Shaping a minibinder's interface with an Aha1-like protein

The target is an Activator of Hsp90 ATPase homologue 1/2-like C-terminal domain-containing protein from Planctomycetota.

Target sequence: MIKKILVEDNIATPPNRLWLILTMPAEVRRWFGAGEVTFEPRLNGEVRFRWTSASTKGQIVLWAPPTIFAIQFTPGARVEFWCDPLETGTRLVISSTVEGNDPAQAAELLNTWSACLDRIKARADLPKG

Starting design: MSEIERLYDELMAVIKEFNEKLPDRADDPDPSTWTPEEREISRRLRRAVRALFAELVGSEDYERVRVSR

The predicted pose of the binder on its target:
Amino acid sequence: MIKKILVEDNIATPPNRLWLILTMPAEVRRWFGAGEVTFEPRLNGEVRFRWTSASTKGQIVLWAPPTIFAIQFTPGARVEFWCDPLETGTRLVISSTVEGNDPAQAAELLNTWSACLDRIKARADLPKG
Amino acid sequence: MSEIERLYDELMAVIKEFNEKLPDRADDPDPSTWTPEEREISRRLRRAVRALFAELVGSEDYERVRVSR
């Protein structure tokens, strides 16, 4: 079976605001940590991230605001973002497939997406900024 | 078919219905302006997500980390 990783936390912001933090290109650039970002917020939208010596690309394969979207990287993992409204705030879940069921890749993905989730949470704690 | 697979298939079906019936909402995710029919589809979507998460949390086949602050 293809192994998945999950990271999750409760974010102190309503689902609509969290959705904008997750999907506006300037926000995506910040929390993903890329130098250049293409992020077309729609079903089948193009996604590209670029660093000085690396890049990756993919496509949005699920899109249902403000609840769920998913990116299929090509080549690479499928990553899903789930927003579950809570009484106060929103539970954010980031779920990623693990290529080849490789434990070392699973550990790297957990570290990567935990760092992204930490940055998203820190961003959401700011009033506007 | 595992319960996780069944719940995931159900989630995909609800997302398909969302995209067919609520195309204008893809650009504006504010449910306060939605019709009762649109809210019902959105409610079914949230239930499907919640059910899948609950099953995944109980599964031994997934590695997960709760980030705490």

The starting design is a 69-residue minibinder that meets the target with two helices, the loop between them and a terminal strand. Its first helix lies over target L62, A64 and I68, the loop reaches target W19 and P66, and the second helix covers target W82. The strand pairs, backbone to backbone, with target K4, L6 and E8.

All structures and outcomes here are computed: a model's judgment of the interface, not an experiment, decides each result. Each variant is built from and compared with the working design, the best so far. Residues belong to the binder unless marked as the target's.

1. The first variant changes E to R at position 5, R to S at 64 and R to Q at 66. Predicted affinity decreases. Q66 still touches target E8 but cannot keep arginine's salt bridge, while position 64 stays against target L6 and position 5 makes no lasting contact. The lost charge pair may matter in this setting, though Y8 also stops resting on target E80.

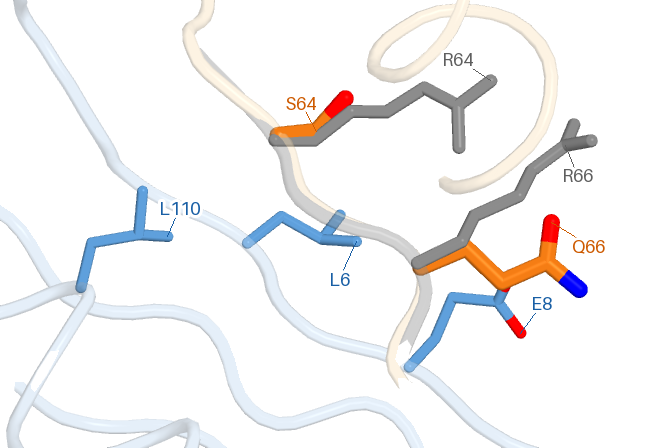
R to Q at position 66 and R to S at 64 near target L6, E8 and L110, with old side chains gray, new ones orange and target residues blue. These views use one predicted model apiece and draw its polar contacts as dashes; the discussion ignores those that don't recur across predictions.

2. With I to Y at position 15 and V to L at 65, computed binding goes down sharply. I15 had nestled against target L62 and I68, and V65 against target L110. Larger side chains may crowd these sites, but the model cannot place the variant reliably.

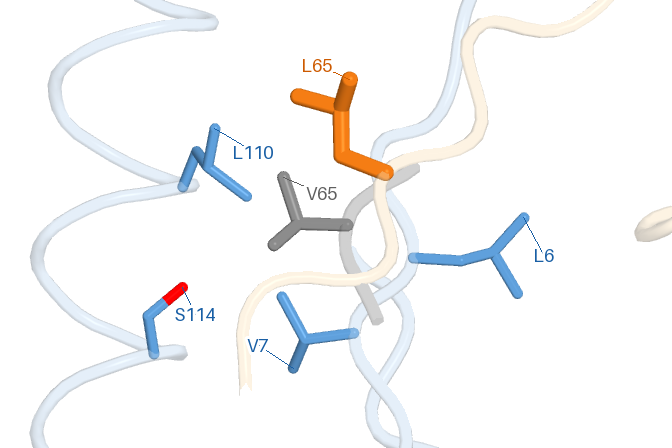
V to L at position 65, with target L6, V7, L110 and S114.

3. Changing R to N at position 25 and V to A at 49 leaves predicted affinity about level. R25 only grazed the target, and alanine still reaches target W82, which may explain the tolerance. Neither substitution is kept.

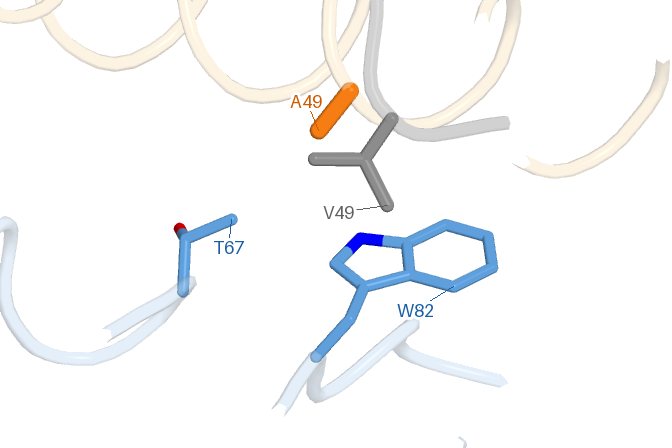
V to A at position 49, beside target T67 and W82.

4. A variant with L to F at position 45 and R to M at 66 badly underperforms in silico. L45 had rested on target T67, and R66 paired with target E8. Added bulk or lost charge could be responsible, but no dependable binding geometry emerges to show which.

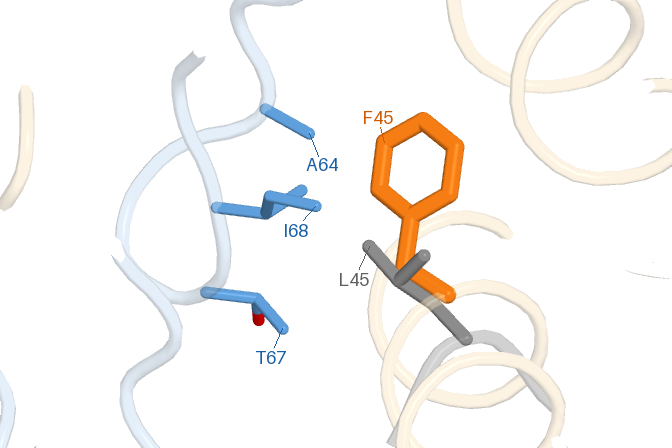
L to F at position 45, with target A64, T67 and I68.

5. Substituting L to P at position 56 and R to T at 66 makes the design far less likely to bind, by the model. Its placement becomes uncertain. L56 had covered target L6 and W82 from within a helix, which proline may disrupt, and threonine cannot form a salt bridge with target E8.

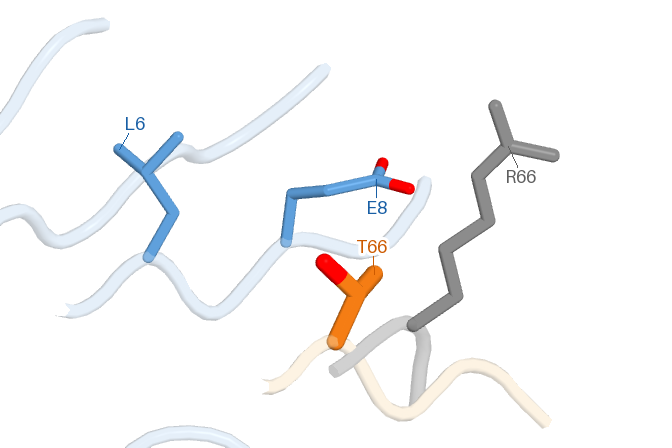
R to T at position 66 near target L6 and E8, with the variant laid onto the earlier pose.

6. Next come Y to H at position 8, F to E at 53 and V to N at 67. Predicted affinity decreases steeply, and no reliable pose remains. F53 had lain against target E8, W82, R91 and V93. A carboxylate probably suits that partly hydrophobic patch poorly, although the other substitutions may share the blame.

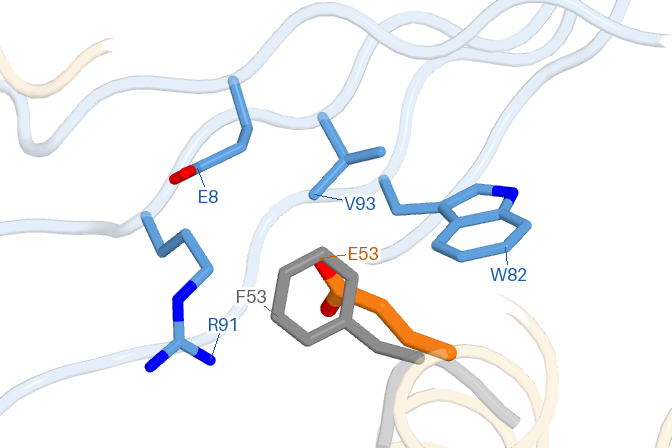
F to E at position 53 near target E8, W82, R91 and V93, with the variant laid onto the earlier pose.

7. After A to V at position 26, D to E at 30 and Y to N at 62, computed binding is about the same. N62 adds a hydrogen bond to the backbone of target K4, while V26 trades a hydrogen bond to target W63 for contact with target P65. Gains and losses may cancel, and the starting design stays.

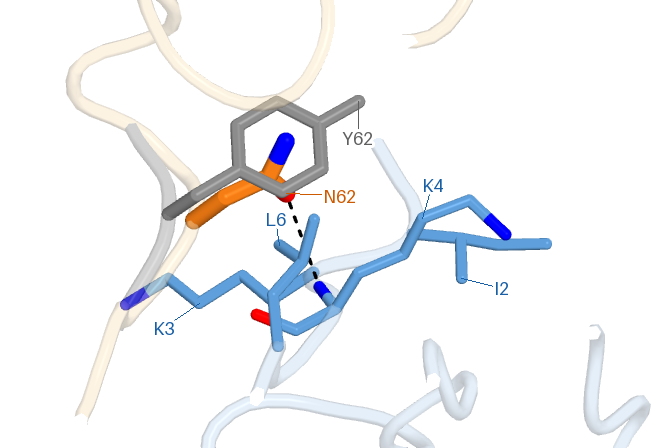
Y to N at position 62, with target I2, K3, K4 and L6.

8. Combining Y to L at position 8, A to Y at 26 and D to Y at 30 is expected to reduce affinity greatly. Leucine cannot reproduce the hydrogen bonds from Y8 to target R78 and E80, and two new rings may burden the loop. Without a trustworthy pose, both explanations are tentative.

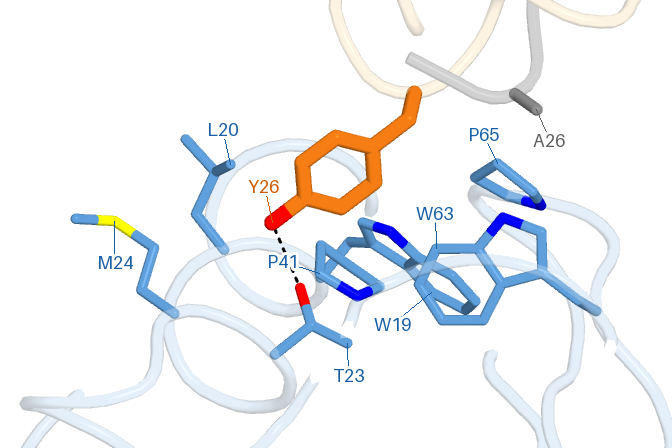
A to Y at position 26, with target W19, L20, W63 and P65 among its neighbors.

9. The variant with N to D at position 19, A to F at 26 and E to L at 63 underperforms in silico. F26 reaches target W19, L20 and P65, and L63 adds target I5 and L110. However, positions 19 and 26 both lose hydrogen bonds to target W63, and the extra hydrophobic contact apparently does not compensate.

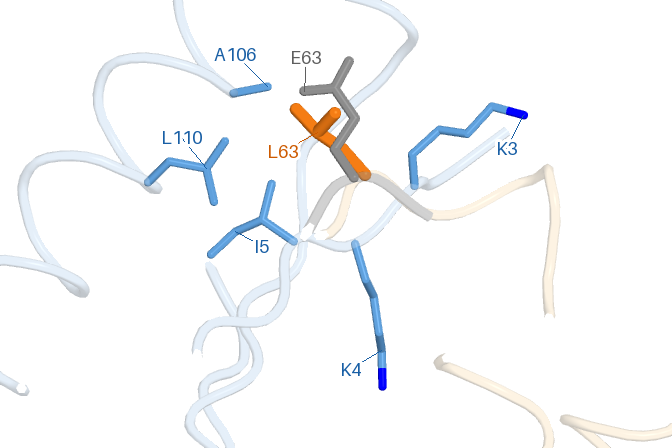
E to L at position 63, with target K3, K4, I5, A106 and L110.

10. With F to R at position 18 and P to E at 31, predicted affinity increases. R18 keeps contact with target A64 and donates a hydrogen bond to the backbone of target P65. E31 settles against target P66, whereas proline hardly met the target. Either could drive the gain, and both enter the working design.

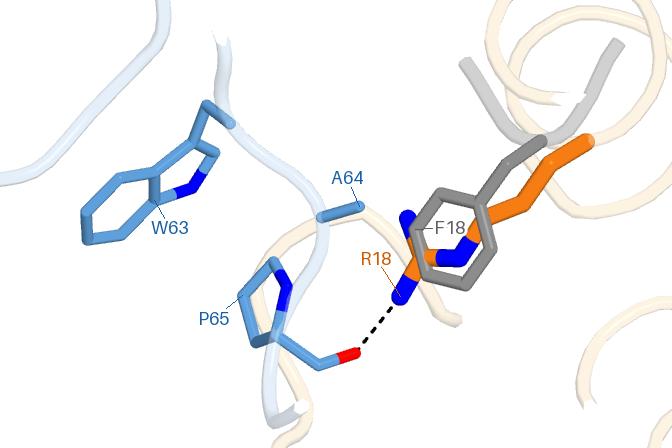
F to R at position 18, beside target W63, A64 and P65.

11. The strand receives E to R at position 63, R to Y at 64 and V to R at 67. Computed binding goes up. Backbone pairing persists, while R63 lies along target I2 and L110, Y64 hydrogen-bonds to target E8, and R67 forms a salt bridge with target D118. These additions seem to outweigh the lost salt bridge between R66 and target E8. All three are carried forward.

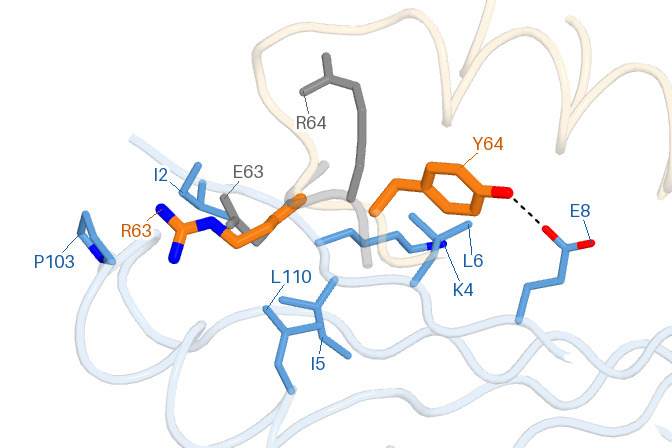
E to R at position 63 and R to Y at 64, with target I2, K4, L6, E8 and L110.

12. Changing Y to A at position 8, K to R at 16 and L to E at 56 sharply decreases predicted affinity. The binder shifts, and M12 and I15 leave target L62. A8 loses tyrosine's contacts with target K4 and E80, while E56 pairs with target K4 but approaches the like-charged target E80. Lost bulk or repulsion could contribute; position 16 stays off the interface.

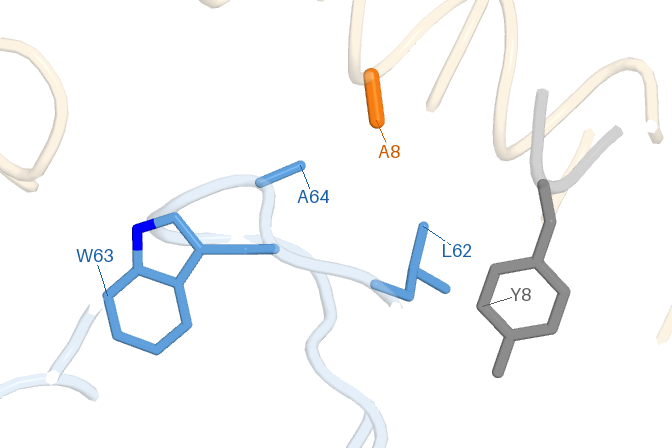
Y to A at position 8 near target L62, W63 and A64, with the old binder laid onto the new pose.

13. With N to D at position 19, L to I at 45 and R to F at 50, the model finds binding much less likely. I45 retains contact with target T67, and N19 had little contact to lose. F50, however, gives up arginine's salt bridge with target D84, making that loss a plausible cause.

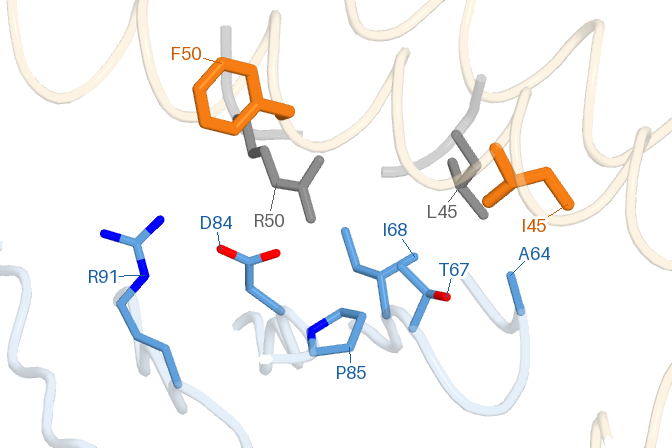
L to I at position 45 and R to F at 50, with target A64, T67, D84 and R91.

14. A variant carrying R to F at position 18, V to R at 49 and L to E at 56 outperforms the working design in silico and replaces it. F18 again rests on target A64 and P65. R49 keeps valine's contact with target W82 and adds a salt bridge to target E80, while E56 pairs with target K4. E56 also appeared in variant 12, so its value may depend on its neighbors, perhaps with R49 offsetting the nearby negative charge.

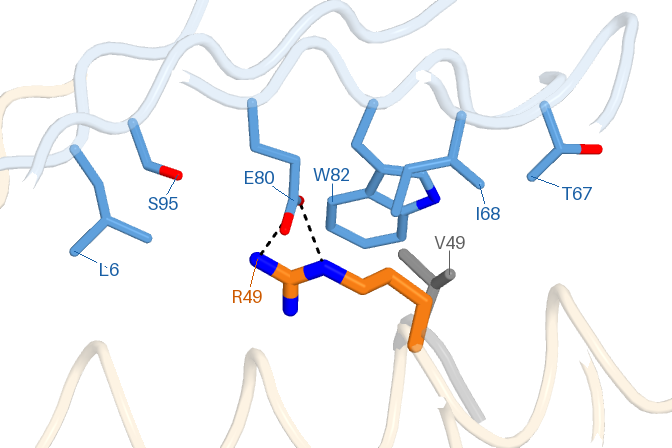
V to R at position 49, with target L6, I68, E80 and W82.

15. Substituting M to Y at position 12, Y to Q at 62 and Y to W at 64 is expected to reduce affinity. Y12 gains a hydrogen bond to target R78, but Q62 abandons target K3, K4 and L6, and W64 loses the hydrogen bond to target E8. The strand's tyrosines appear to offer more than the new bond does.

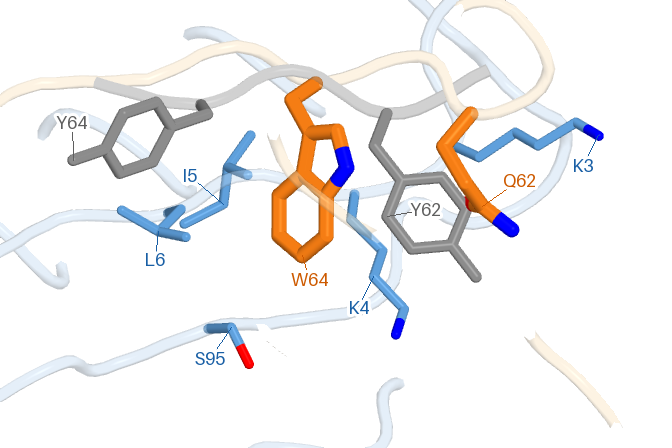
Y to W at position 64 and Y to Q at 62 near target K3, K4 and L6, with the old binder laid onto the new pose.

16. Computed binding holds about steady with D to S at position 61 and R to L at 66. S61 loses a salt bridge to target K3 but preserves the backbone pairing. R66 now merely leans on target E8, which leucine also does, so neither charge seems essential here. The working design is unchanged.

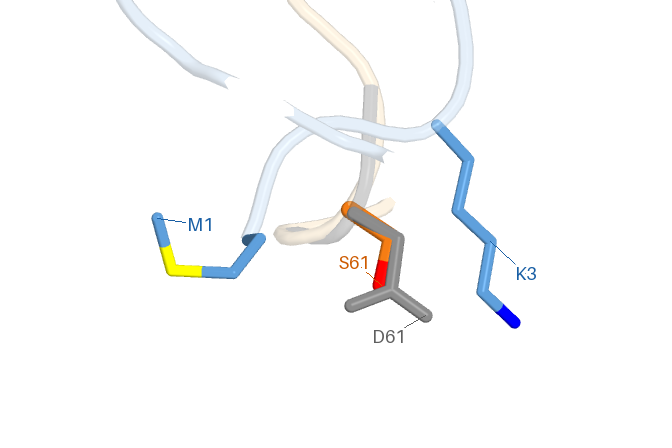
D to S at position 61, beside target M1 and K3.

17. The pair P to A at position 29 and R to K at 50 performs comparably in silico and is not adopted. Alanine keeps proline's contacts with target N16, W19 and P66, though not target L20. Lysine preserves the salt bridge to target D84, suggesting that either positive side chain serves.

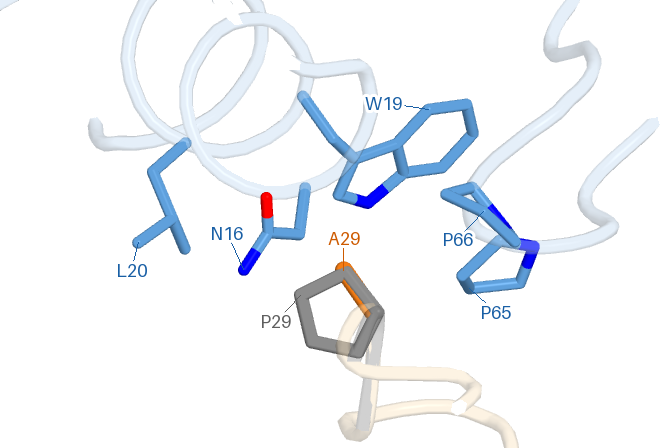
P to A at position 29, with target N16, W19, L20, P65 and P66.

18. With R to M at position 63 and R to Y at 66, predicted affinity barely moves. Methionine keeps the backbone pairing and covers target I2 and L110, as arginine did. Y66 adds a hydrogen bond to target N10 without evident net benefit, and neither substitution is retained.

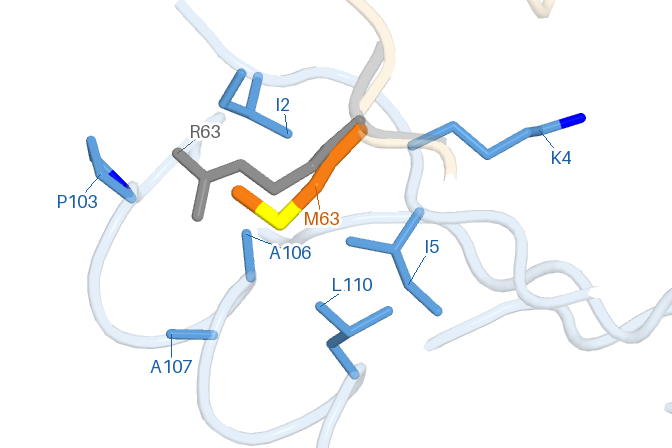
R to M at position 63, with target I2, K4, I5 and L110.

19. Changing R to W at position 49, R to N at 50 and S to N at 68 sends computed binding far down. W49 touches target W82 and V93, and N50 hydrogen-bonds to target R91, but the salt bridges to target E80 and D84 vanish. F53 also leaves target W82 and R91. These losses probably dominate, since position 68 remains peripheral.

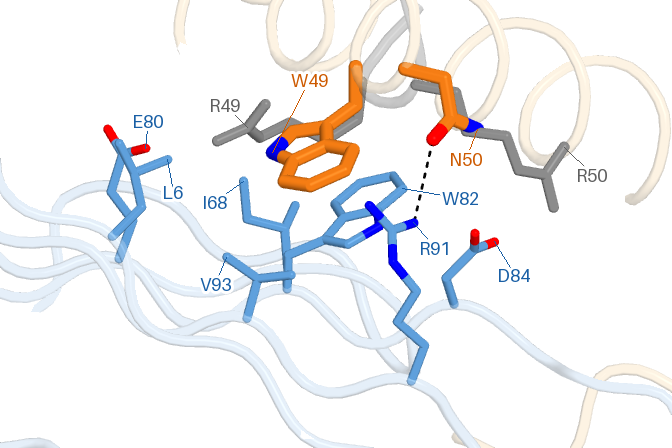
R to W at position 49 and R to N at 50, with target E80, W82, D84, R91 and V93.

The best design overall is variant 14, which is predicted to bind far better than the start. It differs from the start by E31, R49, E56, R63, Y64 and R67, with position 18 back at phenylalanine.

Final design: MSEIERLYDELMAVIKEFNEKLPDRADDPDESTWTPEEREISRRLRRARRALFAEEVGSEDYRYVRRSR

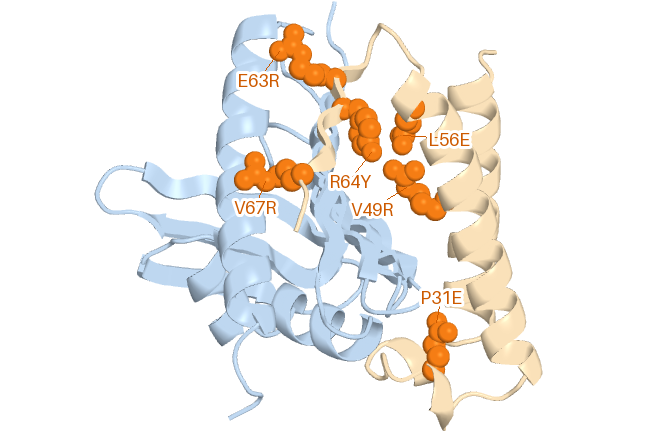
The final complex, with the target pale blue, the binder pale orange and side chains that differ from the start as orange spheres.

The predictions favor a binder that pairs a strand with the target's edge from K4 to E8. Tyrosines suit positions 62 and 64, a long side chain such as arginine or methionine suits 63, and arginine at 67 reaches target D118. Once that strand is in place, positions 61 and 66 tolerate uncharged residues.

On the helices, the predictions favor hydrophobic contact bordered by complementary charges. F53 covers target W82 and V93, with R49 facing target E80, arginine or lysine at 50 facing target D84, and E56 facing target K4. M12 and I15 cover target L62, and F18 lies on target A64 and P65.

Because substitutions came in groups, the cautions are inferences. The modelled results argue against removing the positive charge at 50, replacing Y8, enlarging I15 or V65, changing L45, placing an acid at 19 or 53, or putting proline at 56. They also discourage trading established salt bridges and hydrogen bonds for hydrophobic bulk alone.